Interviewer: The target is the putative septation protein SpoVG from an Acidobacteriota bacterium.

Target sequence: MEITDVKVIPVEDEKLKAFVSIVFDQCFVVTDIKVIHGPKGLFVSMPSKKRKDGTFKDIAHPLNNQMRQYLEEKVLTVYRQQVAGQAPTPAAPPGGAAPSGSPQGSGGGAGPSSGPEQAPSS

Starting minibinder: SNAFGMSPEEVRDLAESIRNMMSELIRIMRKGRPSARLIRRIIDFMRDNIRMTGLERELRRDFREFRRIARRFIREAEAREAQ

This is the structural model for those sequences.
Amino acid sequence: MEITDVKVIPVEDEKLKAFVSIVFDQCFVVTDIKVIHGPKGLFVSMPSKKRKDGTFKDIAHPLNNQMRQYLEEKVLTVYRQQVAGQAPTPAAPPGGAAPSGSPQGSGGGAGPSSGPEQAPSS
Amino acid sequence: SNAFGMSPEEVRDLAESIRNMMSELIRIMRKGRPSARLIRRIIDFMRDNIRMTGLERELRRDFREFRRIARRFIREAEAREAQ
């Protein structure tokens, strides 16, 4: 199962950074995905629905950490490109100042999307 | 096609979710007063989402209203940018 399109619209808000739609294998779409600026940095919030009993349930979600990380990486890559312009390594900055694999979680240990507030309600 | 095989309740829930997205975008556009260019991208993003879900008929009136409001924000933004 492969992400074949990611549509992102960045918005000007302090916490809600973007709305996202994802297409898998050119034949399955998930909409109303959000990029949220949480206390531990940016994370991807899956769409949810308020049930009749007042609780929230995700309409779609990854079933394992590998898929979750794949989805987040794809979404955040596109988000950053749209906010910063074009390709991640243009000739302007010196060859990406940070070494690979430590953009923001290197000192923390807390995952960007595994915070206690998974639902966008707060 | 995505309306094909969905129950009437599933179609209604998806349409409500997209309506809520439009309402939230209007609130953000009113508060943040984005550039005319960004507002045009927001309109295109919403059109694409409605098209991808196959809910063009169900959301036609809602999207027309969304576009009308967003175009008012475009006129306001263009006036600011002309200064």

All structures and effects described here come from computer predictions, not measurements.

The first mutant changes binder position 45 from F to H. What happens?

Designer: F45, on the second helix, lies against target strand residues K7, V8, I9, F19 and V20. Predicted binding is greatly reduced, and H45 yields no reliable bound arrangement. This largely nonpolar patch probably suits phenylalanine better than a smaller, polar ring.

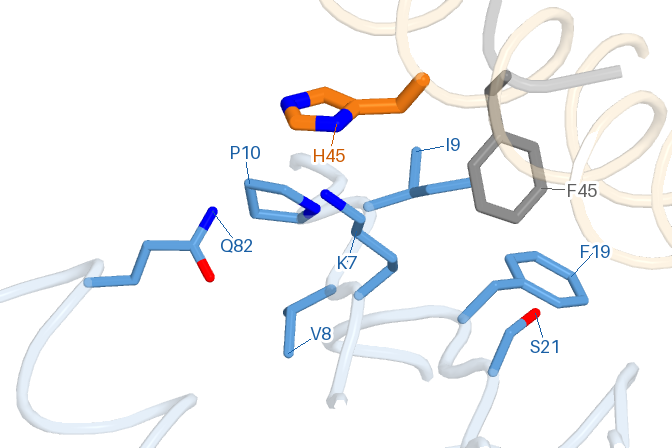
F45H near target I9 and F19, with the old side chain gray, the new one orange and target residues blue. Here and below, any dashes link polar atoms that lie close in one sampled model; the text counts only contacts that most of the models share.

Interviewer: What about E to K at position 9 with L to V at position 38?

Designer: Binder E9 grazes target K49, and L38 rests on target E12. Predicted binding is essentially unchanged. Neither replacement keeps a steady contact, which suggests the originals contribute little.

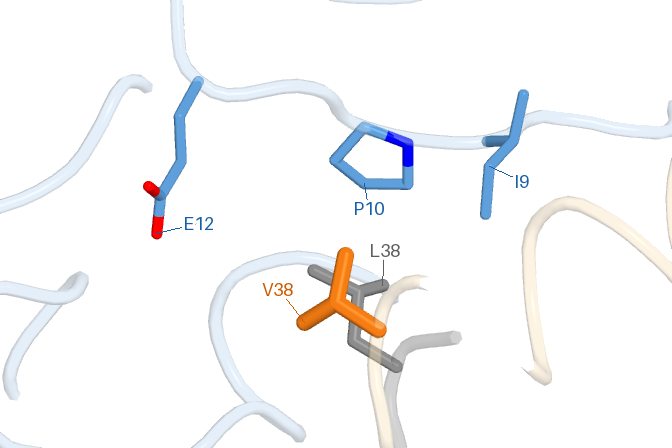
L38V beside target I9, P10 and E12.

Interviewer: And M to W at position 21?

Designer: M21, on the first helix, sits against target F19 and D32. The mutant comes out far behind in the prediction, with no dependable placement on the target. Tryptophan may be too bulky and rigid for the space methionine fills.

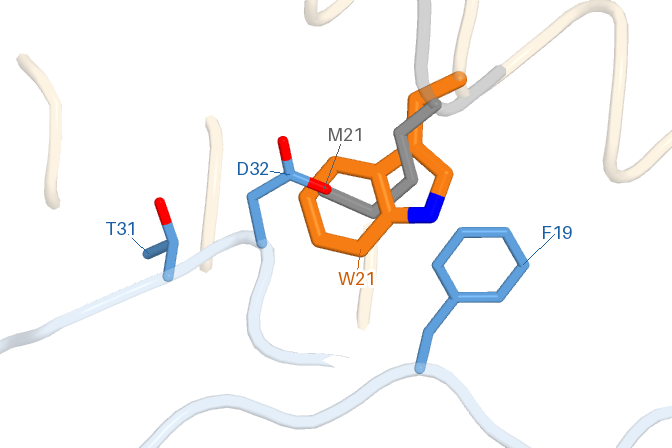
M21W near target F19, T31 and D32.

Interviewer: How does L to K at position 38 fare?

Designer: It replaces the leucine touching target E12 and is expected to enhance affinity, giving a new best design so far. K38 hydrogen-bonds to the backbone of target P10. The likely advantage is a long side chain with a donor at its tip, which neither leucine nor valine offers.

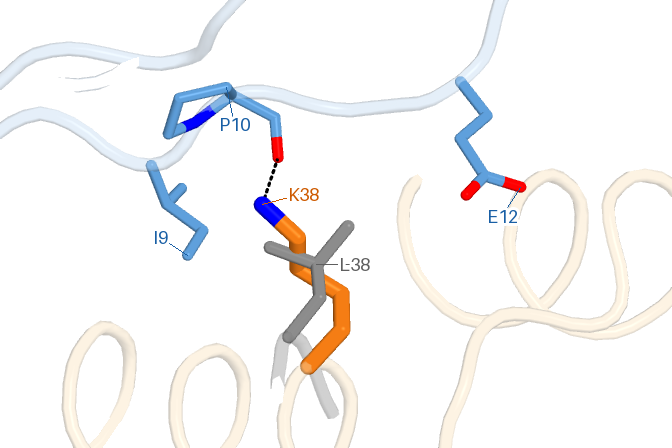
L38K beside target I9, P10 and E12.

Interviewer: With K38 in place, what about E to Y at position 9 and K to F at position 38?

Designer: Binder E9 has no steady partner, while K38 bonds to target P10. Predicted binding is reduced. Y9 also lacks a partner, and F38 lies against target I9 and P10. The lost hydrogen bond is a plausible cause, though the substitutions cannot be separated.

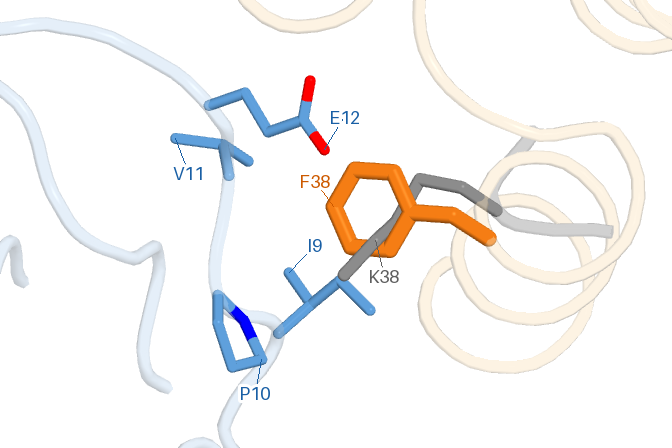
K38F near target I9, P10, V11 and E12.

Interviewer: Next is I to L at position 18 with E to K at position 24.

Designer: I18 only brushes target T31. E24 touches target F19 and forms a salt bridge with K34, but also sits near the like-charged D32. The prediction is about level with the best design so far. L18 still brushes T31, and K24 leans on target L16 and F19. Losing an attraction and a repulsion together may even out.

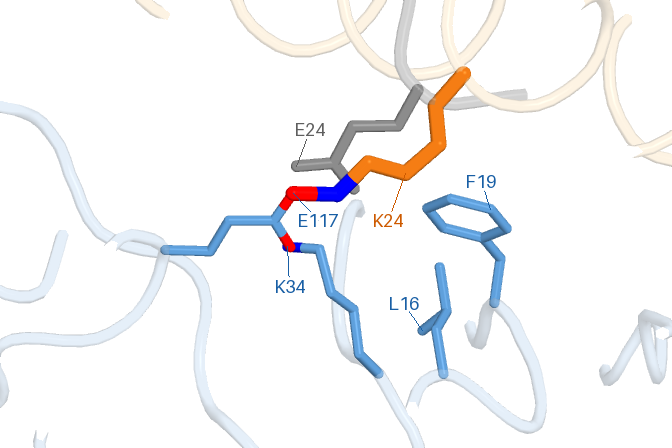
E24K near target L16, F19 and K34.

Interviewer: And E to Q at position 24 alone?

Designer: This removes the charge near target K34 and D32 from a residue that also touches F19. Predicted binding hardly moves. Q24 keeps the F19 contact, as lysine does, so the salt bridge appears dispensable. E24 stays.

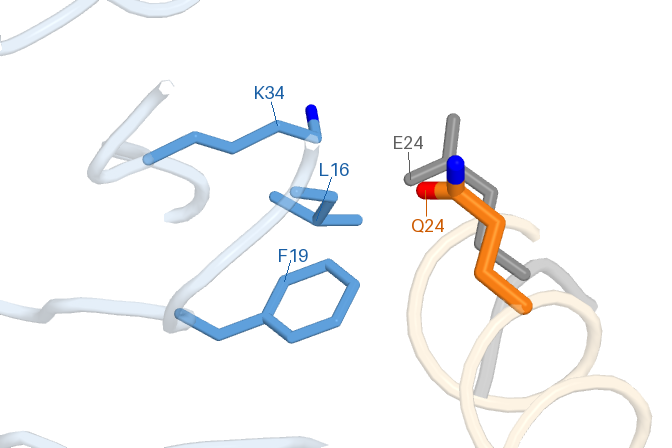
Target L16, F19 and K34 around E24Q.

Interviewer: What about M to K at position 21 with K to M at position 38?

Designer: M21 contacts target F19 and D32, and K38 bonds to the P10 backbone. The pair is expected to reduce affinity sharply, and no credible complex emerges. A charge beside F19 could be costly, and methionine cannot replace lysine's hydrogen bond, but either or both may be responsible.

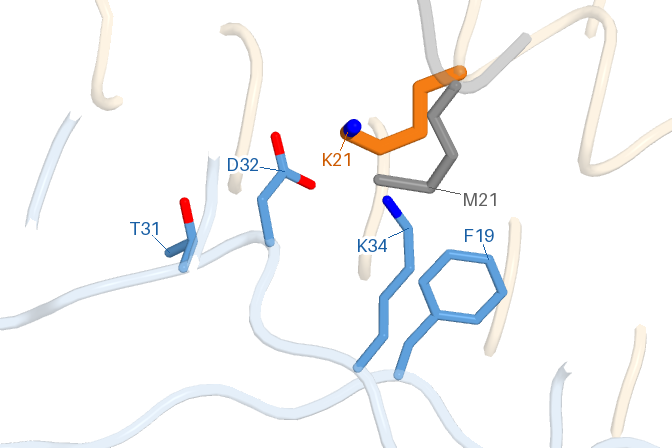
M21K near target F19, T31, D32 and K34.

Interviewer: Then D to E at position 13 with I to V at position 42?

Designer: Binder D13 forms a salt bridge with target K49, and I42 rests on target I9. This mutant comes out behind in the prediction. E13 only skims K49, while V42 still reaches I9. The lost bridge or valine's smaller nonpolar surface could explain it.

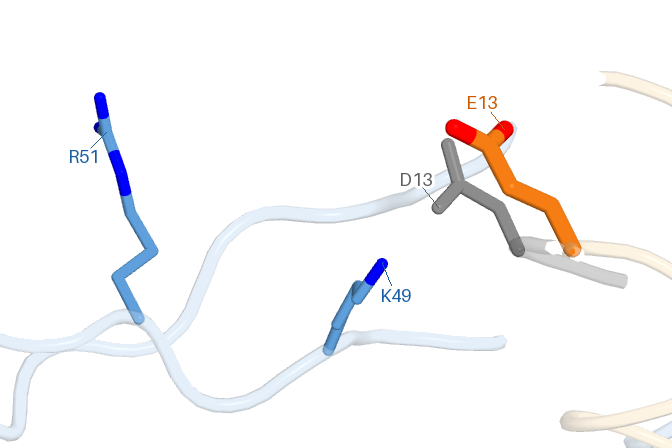
D13E beside target K49 and R51.

Interviewer: What does F to M at position 45 do?

Designer: F45 covers the target patch around I9 and F19. Predicted binding falls steeply, and the mutant has no trustworthy docked position. Methionine is nonpolar and histidine is a ring, so the site seems to need both properties together.

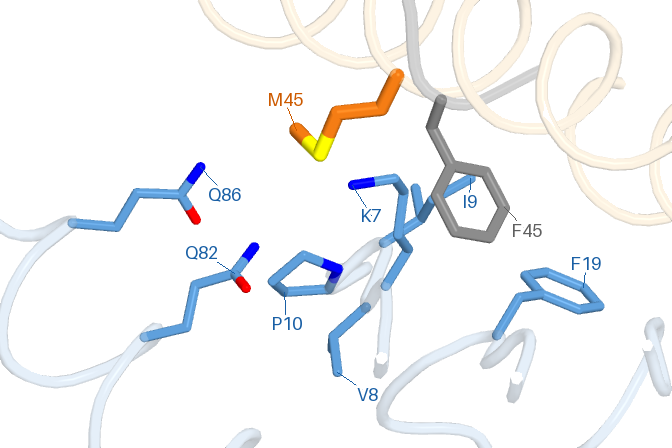
F45M near target K7, V8, I9 and F19.

Interviewer: And I to F at position 28?

Designer: I28 nestles against target V11, L16 and F19. The substitution is expected to reduce affinity. F28 touches V11 and E12 but loses L16 and F19, suggesting that the ring fits this nonpolar cluster less well than a compact, branched side chain.

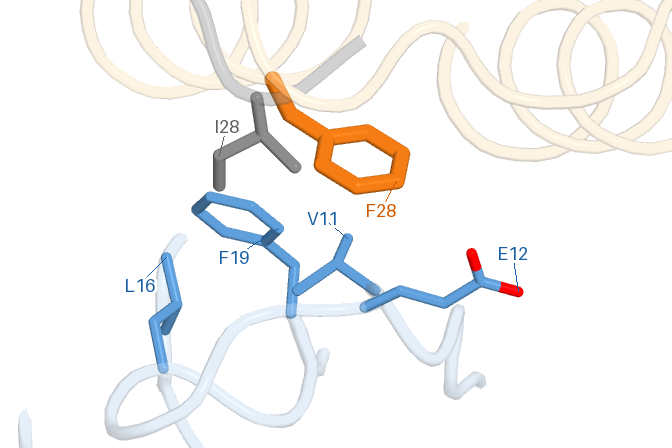
I28F among target V11, E12, L16 and F19.

Interviewer: How about D to E at position 13 with T to A at position 53?

Designer: Binder D13 pairs with target K49, and T53 lightly touches target V29 and T31. Predicted binding is reduced. E13 keeps the salt bridge this time, and A53 has no steady contact, so the contacts offer no clear explanation. Both mutants containing E13 trail in the prediction, but neither isolates it.

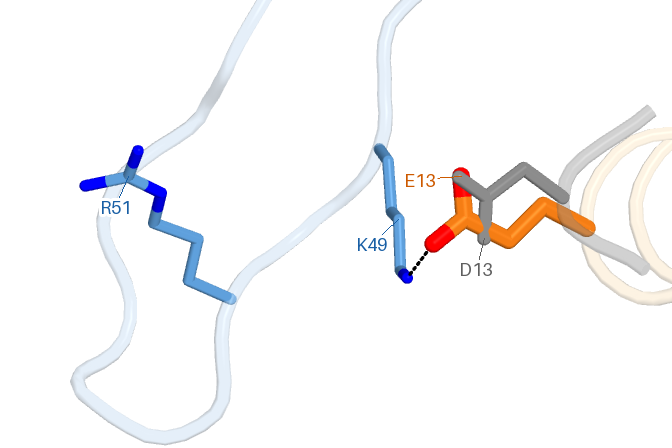
Target K49 and R51 beside D13E.

Interviewer: What about P to E at position 34?

Designer: P34, in the loop between the binder's helices, makes glancing contact with target E12. The mutant comes out ahead in the prediction and becomes the best design so far. E34 lies against target V11 and E12 and hydrogen-bonds to the E12 backbone. Binder K31 also gains a salt bridge with target D13. These additions apparently outweigh bringing two glutamates close together.

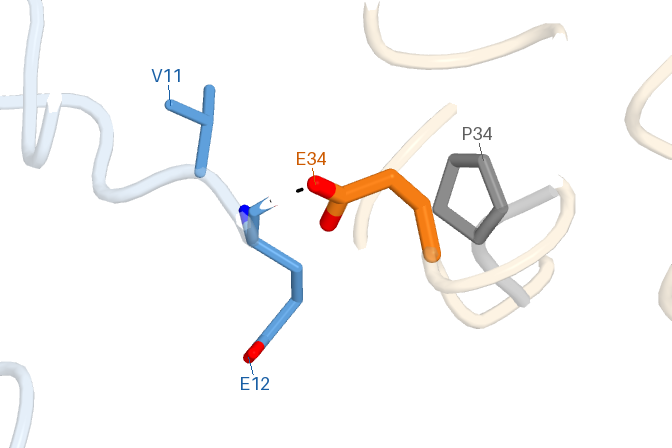
P34E beside target V11 and E12.

Interviewer: Building on that, what about S to Q at position 17 with N to D at position 49?

Designer: S17 hydrogen-bonds to target D32, and N49 to target S21. Predicted binding is improved, and both substitutions carry forward. The longer Q17 bonds to the backbone of target T31 and lies against D32, while D49 bonds to both S21 and T31. The richer hydrogen bonding probably helps, though neither substitution can take the credit alone.

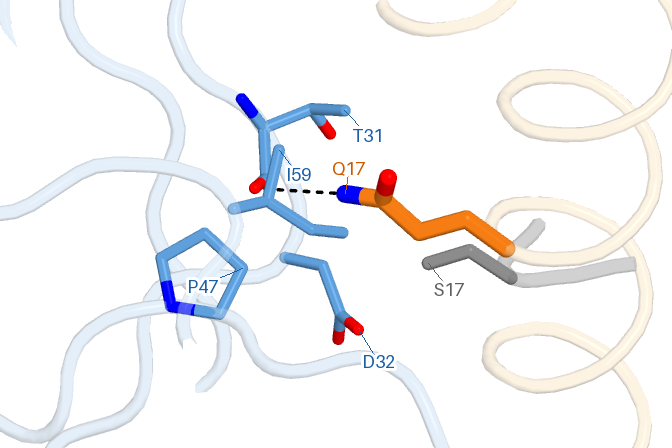
S17Q near target T31, D32, P47 and I59.

Interviewer: And K to R at position 38?

Designer: K38 now hydrogen-bonds to target Q86 as well as the P10 backbone. Predicted binding stays about the same. R38 loses Q86 but keeps the backbone bond and rests on P10, so either long donor seems to serve. K38 is retained.

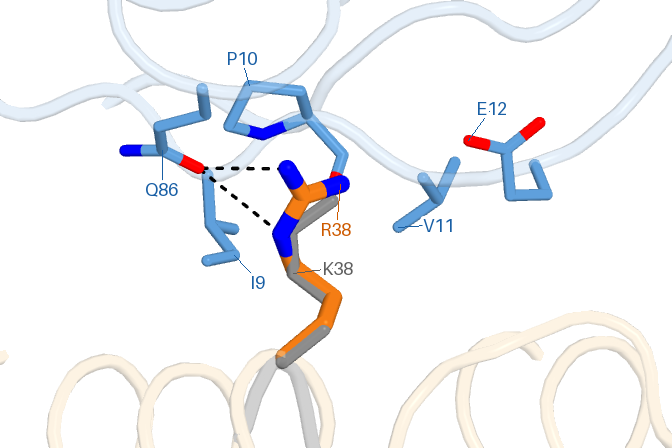
K38R near target P10 and Q86, with the old binder overlaid on the new pose.

Interviewer: What about L to P at position 25?

Designer: L25, within the first helix, contacts target F19. The substitution is expected to reduce affinity greatly. P25 still touches F19, but binder M21 loses that contact, and Q17 loses its hold on target T31 and D32. Proline lacks the backbone hydrogen a helix relies on, so it probably distorts this stretch.

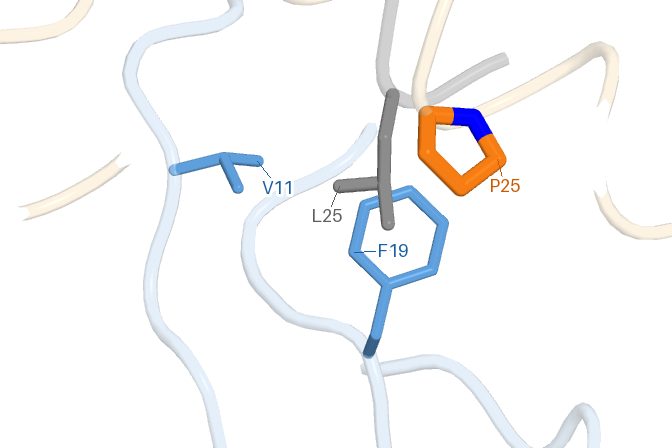
L25P near target V11 and F19.

Interviewer: Which design is best overall?

Designer: The one combining S17Q, P34E, L38K and N49D. It comes out far ahead of the start in the prediction, with a confidently modelled interface.

Final sequence: SNAFGMSPEEVRDLAEQIRNMMSELIRIMRKGRESARKIRRIIDFMRDDIRMTGLERELRRDFREFRRIARRFIREAEAREAQ

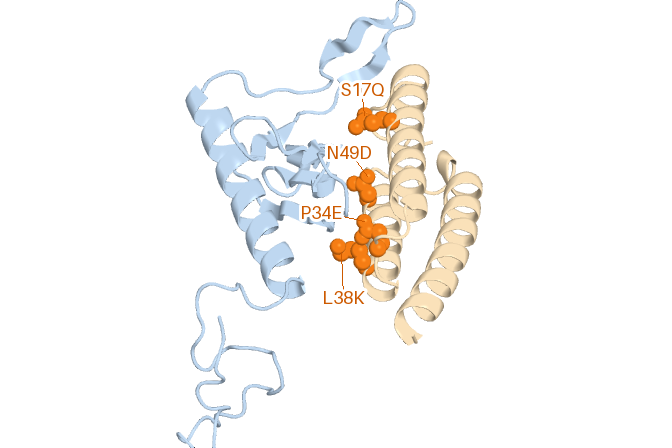
The final complex, with the target pale blue, the binder pale orange and side chains that differ from the start as orange spheres.

Interviewer: So what does this target want from a binder?

Designer: The predictions favor a nonpolar center over target I9, V11 and F19. That means phenylalanine at binder position 45, methionine at 21, leucine at 25 and isoleucine at 28, with I42 alongside.

Around it, they favor hydrogen bonds, particularly to the target's backbone: lysine or arginine at 38 for P10, glutamate at 34 for E12, and Q17 together with D49 for T31 and S21. Binder D13 is best left paired with target K49, though that evidence comes from double mutants. Position 24 tolerates a negative, neutral or positive side chain.

The predictions argue against histidine or methionine at 45, bulky aromatics at 21 or 28, and proline at 25. Less certainly, they also disfavor lysine at 21 and trading the donor at 38 for a nonpolar side chain.